# Antibody Fv design against a PPC domain-containing protein

The target was a PPC domain-containing protein from Actinomycetota, possibly a single domain of the full protein.

Target sequence: MYTRKYKVNRQKVHYVKFDKDTYLLESLTEYAINNKIKTAEISFIGAVQNLNVVYFNQETKEYEDHFFDGGFEVLSGLGNITLFENKPLVHIHISVSDKDGKAFGGHLVNGTKIWLIEAIIKQPTFIGKNYINRYFDEELCLNVWND

Starting Fv: VH: EVQLVQSGPELKKPGASVKVSCKASGYDVFIYDLNWVRQAPGQGLEWMGWIYMYLNKITYADDFKGRFVFSLDTSVSTAYLQISSLKAEDTAVYYCERIYGPPNWGQGTLVTVSS VL: DIQVTQSPSSLSASVGDRVTITCITSTDIGNRLNWYQQKPGKVPKLLISGNRFLEPGVPSRFSGSGSGTDFTLTISSLQPEDVATYYCLQLQIKSGTFGQGTKVEIK

This is the structural model for those sequences.
Amino acid sequence: MYTRKYKVNRQKVHYVKFDKDTYLLESLTEYAINNKIKTAEISFIGAVQNLNVVYFNQETKEYEDHFFDGGFEVLSGLGNITLFENKPLVHIHISVSDKDGKAFGGHLVNGTKIWLIEAIIKQPTFIGKNYINRYFDEELCLNVWND
Amino acid sequence: EVQLVQSGPELKKPGASVKVSCKASGYDVFIYDLNWVRQAPGQGLEWMGWIYMYLNKITYADDFKGRFVFSLDTSVSTAYLQISSLKAEDTAVYYCERIYGPPNWGQGTLVTVSS
Amino acid sequence: DIQVTQSPSSLSASVGDRVTITCITSTDIGNRLNWYQQKPGKVPKLLISGNRFLEPGVPSRFSGSGSGTDFTLTISSLQPEDVATYYCLQLQIKSGTFGQGTKVEIK
């Protein structure tokens, strides 16, 4: 188990509307870079024009893409921002529904085009300038929280 | 403005190595997936593979496994293609490309391999 | 690797003609197909992503149709500036394949 406990000095809360025809993960990532966000939690809802997600196959330790055409309601987008190689990595799992109300989702990747996204980003600053980092774990074949 | 700027043309002898750079400006290349594409003189486009550091993934097309190595230097927002043991058939223009949102192409790097 | 067969290899048409280019894949790829344009002496340019999304600045006469294994790029009214070679690309996290290209010329 990996844990870190920090005392919060201040918390910034961002309310962000992302516009139609921009890209979801890319926009969140560029927002994090431009606002120097190094540690945060993210939640969002809205609608997308398509969905690009991946699934991590635990037996092969490889990603499988699940790319869907068509407009979807975003039921939840949940995740965090932490550092990987000194850059903010936006880690999002998203769930959507189609026109028939069937729900599905996965690990968000690039190429998902926005209809409208309303996001809340909670960015703590910690006493002592502490941040959470990710490193590649060779057993899991994933970028995980570690030192 | 979003740009991918590649290194200049290279003239090499068979057996040498070459390293093509692709520097991103206006965005961070670390976060976006990046394709490498080859075009031999008078020929079509060939997909060489891609690097997607967000997923810690490098994929090579079958014909490019071995002598072709993709890498990234996040400190200078630059991707690299290294080709070892150059052959005459490696003579081509090499492109870097960002596919997803928004797309962009490098200007291409001509690598010429001749005795 | 997934095979992509693009046809025709070349075509010649008059200004105003409807032009179609097809790509057929060896397996079902959903909508994971992109269309590119390369004008003589220029770098390639993405026209359509996901066989559906027109890139900014691309004229509305370009459209993609089909899904699964059969895909079509349509130019509804060919213009002189459309003289180029067109390529499809199937792209998945584990593989990518360009079609052979279609050279489009004006009669």

The site combined a helix (L25 to I33), strand and loop residues around Y63 to D69, and the surfaces at F84 to L89 and H107 to G111. Binder residues carry H: (heavy) or L: (light) and are numbered sequentially along each chain, while target residues have no prefix.

All structures and binding effects here were computed, not measured, and may be mistaken. Each variant was built on and compared with the working design, the best so far.

## L:R32Q and L:F53V

L:R32 formed a salt bridge with D65 and lay against F67, while L:F53 rested on Q49 and N50. The variant ranked lower and was dropped. Glutamine still hydrogen-bonded to D65, but valine reached only N50, and hydrogen bonds from H:D33 and L:R52 disappeared. The thinner interface may explain the decline, though neither mutation was isolated.

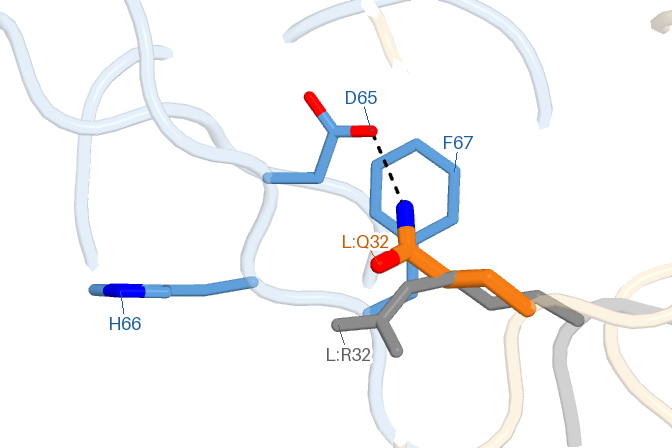
L:R32Q near D65 and F67, with the old side chain gray, the new one orange and target residues blue. Dashes in these pictures mark polar contacts in a single prediction; the description keeps to bonds found in a majority of the models.

## H:D28Q and H:Y32N

H:D28 paired with K87, and H:Y32 contacted E26 and hydrogen-bonded to E30. Predicted binding was about the same, so the working design stood. Glutamine moved to I33 and asparagine only grazed E26. New contact between H:F30 and I33 may have offset the lost polar bonds.

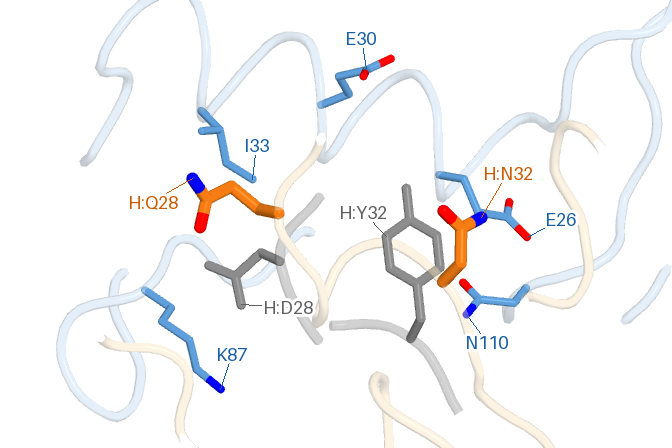
H:D28Q and H:Y32N with E26, E30, I33 and K87.

## H:F30R and H:P102A

H:F30 lay against F84, E85 and K87, and H:P102 brushed Y23. The variant ranked about level and was not kept. Arginine put a positive charge beside K87, and alanine made no lasting contact. These contacts did not explain the lack of a penalty.

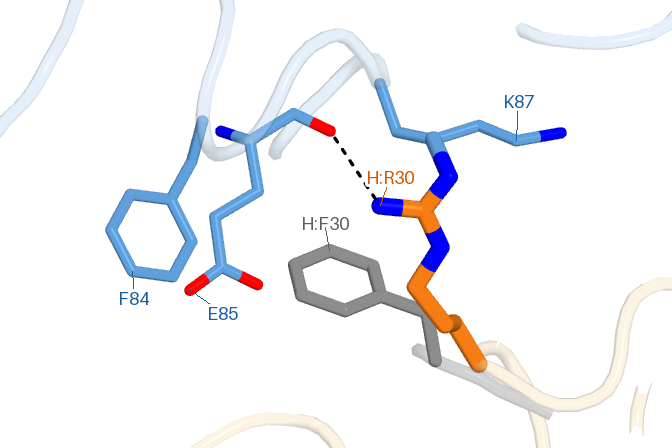
H:F30R beside F84, E85 and K87.

## H:Y100R and H:G101N

In CDR-H3, H:Y100 touched F67, N110 and G111, while H:G101 skimmed Y23 and E26. The pair left predicted binding essentially unchanged and was set aside. Arginine formed a salt bridge with E26, and both new residues met Y23, perhaps just compensating for the lost ring contacts.

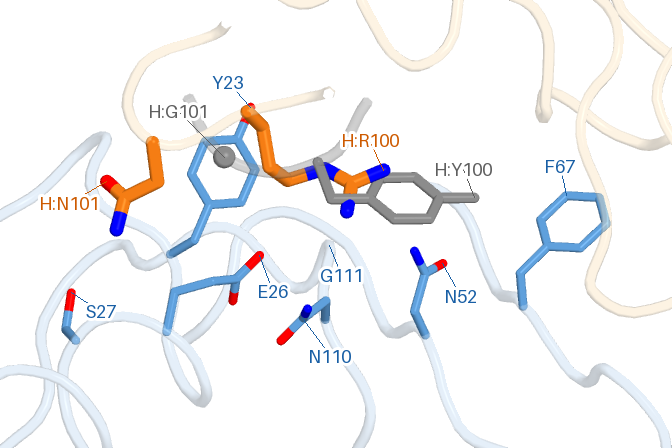
H:Y100R and H:G101N among Y23, E26, F67, N110 and G111.

## H:D28L and H:Y52T

H:D28 had its salt bridge to K87, and H:Y52 leaned on V109 and hydrogen-bonded to N110. The ranking hardly moved, and neither mutation was retained. Both replacements lost steady contact with the target, suggesting that the original interactions were dispensable here.

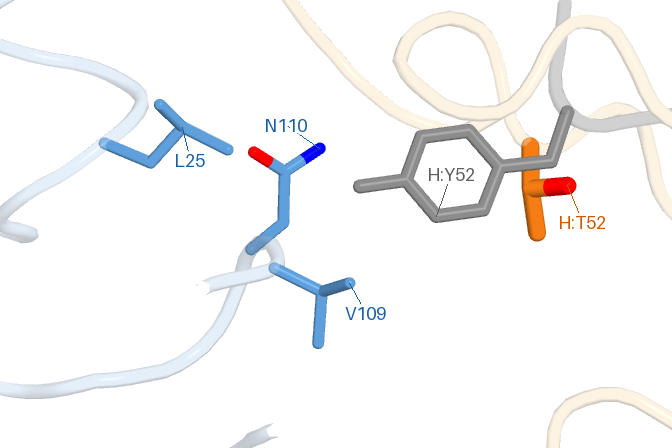
H:Y52T near L25, V109 and N110.

## H:Y54D and H:N56R

In CDR-H2, H:Y54 sat against L25, L89 and V90, hydrogen-bonding to H107 and the V90 backbone, while H:N56 touched F136. This variant was expected to be a stronger binder and became the working design. Aspartate stayed near L25, and arginine reached F84 and formed a salt bridge with E85. Trading a bulky ring for a short side chain, with a longer one nearby, may have seated the loop better, but the separate contributions were unknown.

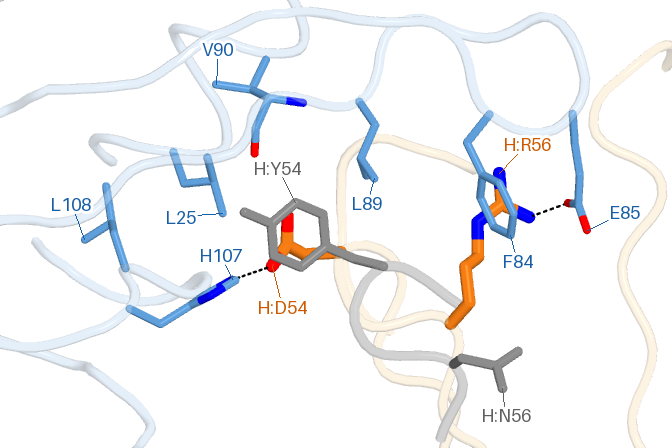
H:Y54D and H:N56R with L25, F84, E85, L89, V90 and H107.

## L:G30N and L:I93L

L:G30 had no regular target contact, while L:I93 touched Y63 and D65 and bonded to D65 through its backbone. Together the mutations were predicted to boost binding, and both were carried forward. Leucine preserved those contacts, asparagine just reached F67, and the L:R32 salt bridge vanished. The contacts offered no clear reason for the gain.

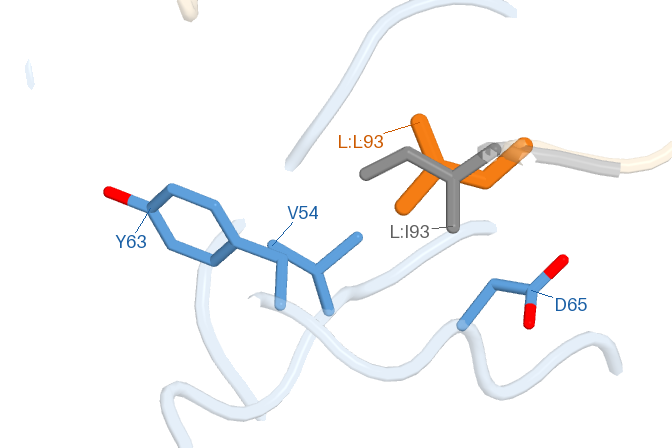
L:I93L beside V54, Y63 and D65.

## H:Y52W and L:R32K

By this point H:Y52 rested on V109 and L:R32 on F67. The variant was expected to bind about as well and was not adopted. Tryptophan found no stable partner, lysine stayed on F67, and H:D54 gained a hydrogen bond to the N110 backbone. Lysine's long aliphatic stem probably substituted for arginine's.

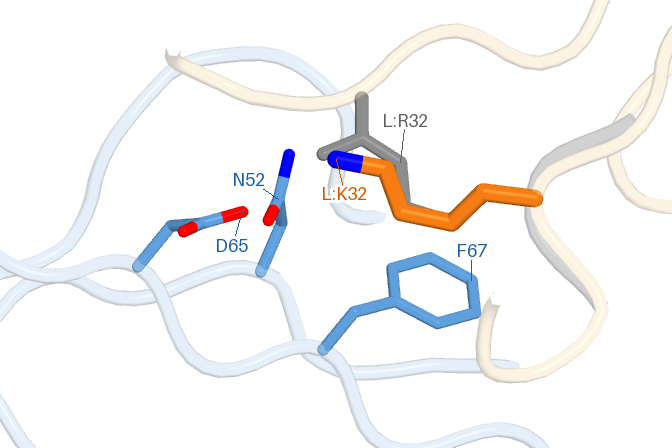
L:R32K near N52, D65 and F67.

## H:G101W and L:R52Q

H:G101 lay at the fringe of Y23, while L:R52 formed a salt bridge with D69 and hydrogen-bonded to the Q49 backbone. The variant ranked far lower and was discarded. Tryptophan met T22 and Y23, but glutamine only brushed D69 and G70. Losing the arginine's bonds was a plausible cause, as was forcing a large ring into a glycine position.

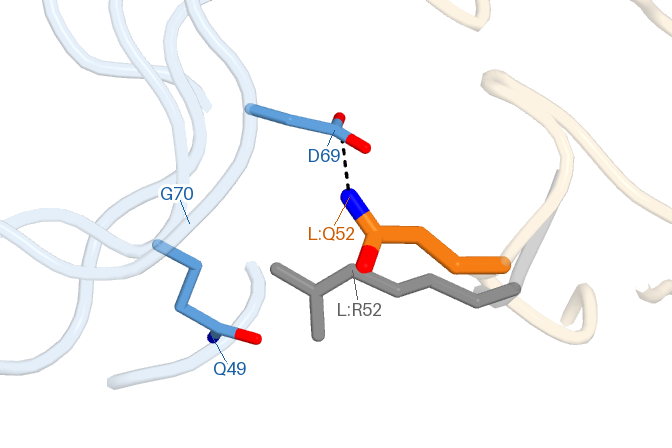
L:R52Q with Q49, D69 and G70.

## H:D54A and H:G101S

H:D54 touched L25 and hydrogen-bonded to H107, and H:G101 made slight contact with Y23. Predicted binding held steady, and the working design was unchanged. Alanine settled against V109 and serine against Y23. The H:R56 salt bridge was lost as L:R32 gained a hydrogen bond to N52, suggesting that neither the charge at H:54 nor the E85 pairing was essential.

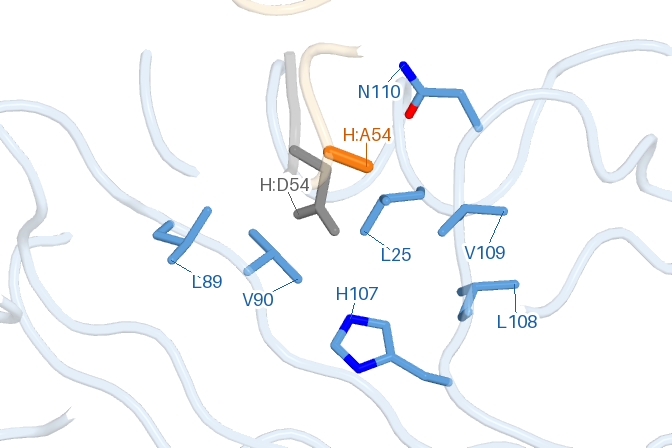
H:D54A among L25, H107, V109 and N110.

## H:L55P and H:Y100D

H:L55 contacted V54, Y63 and H107, and H:Y100 lay along Y23, N110 and G111. This pair ranked much like the working design and was left behind. Proline kept V54 and Y63, while aspartate kept Y23 and G111 but approached the like-charged E26. Since arginine had also been tolerated, charge at H:100 seemed to matter little.

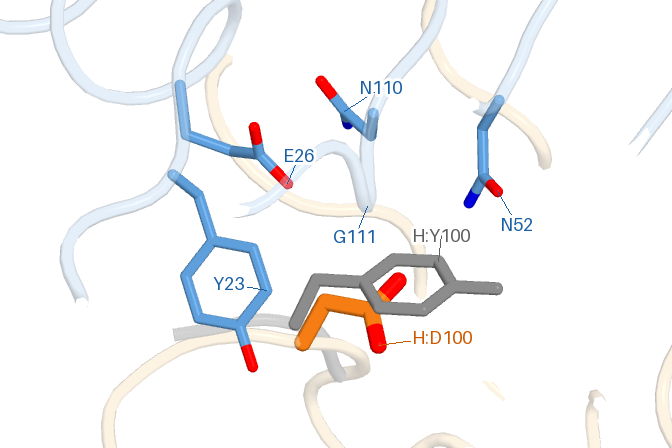
H:Y100D near Y23, E26, N110 and G111.

## H:D33N and H:L55I

H:D33 hydrogen-bonded to N110, and H:L55 sat against V54, Y63 and H107. The variant ranked higher and became the working design. Asparagine kept the N110 bond, while isoleucine retained only Y63. Nearby, H:Y52 gained a hydrogen bond to N52, and H:D54 one to the N110 backbone, although L:L93 lost its backbone bond. A neutral amide and a reshaped neighbor may have improved the polar fit around N110, but neither was tested alone.

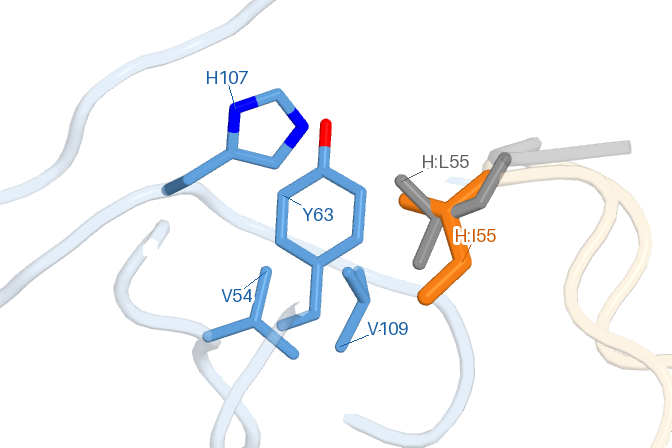
H:L55I with V54, Y63, H107 and V109.

## H:Y32L and H:G101D

H:Y32 rested on E26, and H:G101 grazed Y23. The combination was predicted to diminish binding sharply and was rejected. Aspartate hydrogen-bonded to the Y23 backbone but sat against the acidic E26. Leucine lost touch with the target, and H:D28 and H:I31 lost helix contacts, hinting that CDR-H1 had shifted.

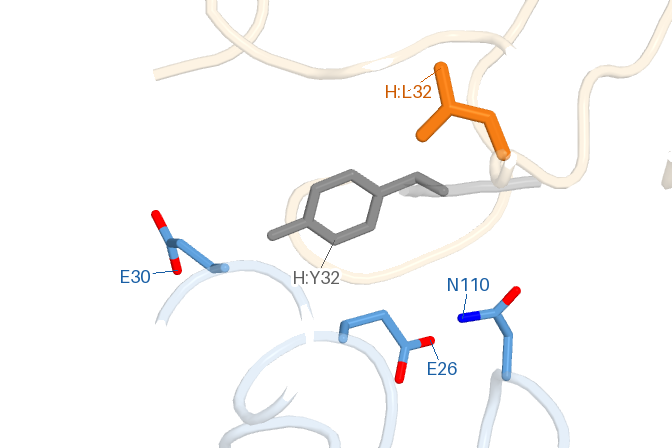
H:Y32L near E26, E30 and N110.

## H:Y100F and L:R32I

H:Y100 contacted Y23, N110 and G111, while L:R32 lay on F67 and again paired with D65. No appreciable change in binding was predicted, and the variant was not kept. Phenylalanine preserved the ring's contacts and isoleucine stayed on F67, so the tyrosine hydroxyl and this salt bridge both appeared optional.

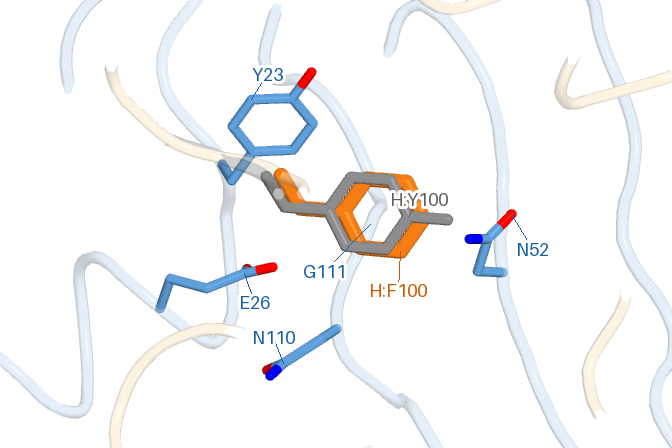
H:Y100F beside Y23, N110 and G111.

## H:Y32L and L:R32T

H:Y32 touched E26, and L:R32 engaged D65 and F67. The result was expected to be a much weaker binder and was dropped. Threonine kept F67 without the salt bridge, as isoleucine had. Leucine again left the target, and H:D28 and H:I31 again lost helix contacts. The repetition implicated H:Y32L without isolating it. Asparagine had been tolerated there in an earlier background, so the trouble may have been leucine itself more than the missing ring.

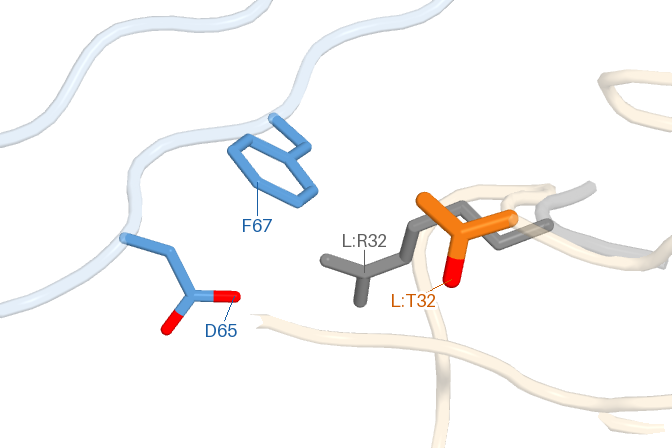
L:R32T near D65 and F67.

## The final design

The best design carried H:D33N, H:Y54D, H:L55I, H:N56R, L:G30N and L:I93L. It ranked far higher than the start, and its interface was predicted with confidence.

Final Fv: VH: EVQLVQSGPELKKPGASVKVSCKASGYDVFIYNLNWVRQAPGQGLEWMGWIYMDIRKITYADDFKGRFVFSLDTSVSTAYLQISSLKAEDTAVYYCERIYGPPNWGQGTLVTVSS VL: DIQVTQSPSSLSASVGDRVTITCITSTDINNRLNWYQQKPGKVPKLLISGNRFLEPGVPSRFSGSGSGTDFTLTISSLQPEDVATYYCLQLQLKSGTFGQGTKVEIK

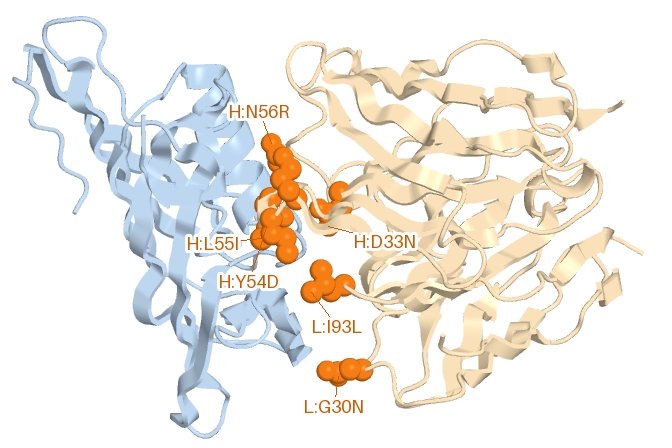
The final complex, with the target pale blue, the binder pale orange and side chains that differ from the start as orange spheres.

## What the predictions favored

The heavy chain gripped the helix through H:D28 to H:Y32 and surrounded N110 with hydrogen bonds from H:I31's backbone, H:N33, H:Y52 and H:D54. The predictions favored a neutral amide at H:33 together with isoleucine at H:55 against Y63, and a small residue at H:54 together with arginine at H:56 toward F84 and E85.

On the light chain, they favored keeping L:R52 opposite D69 and Q49, with an aromatic L:53 beside it, and pairing L:N30 near F67 with L:L93 at D65. L:32 accepted arginine, lysine or isoleucine against F67. H:52 and H:100 tolerated varied side chains, and gaining or losing a salt bridge was often no guide to rank.

The clearest thing to avoid was leucine at H:32. Glutamine at L:52 and tryptophan or aspartate at H:101 also accompanied large predicted losses, as did threonine at L:32, while L:R32Q with L:F53V brought a more moderate one. Every mutation was tested with a partner, so these single-position preferences remained inferences.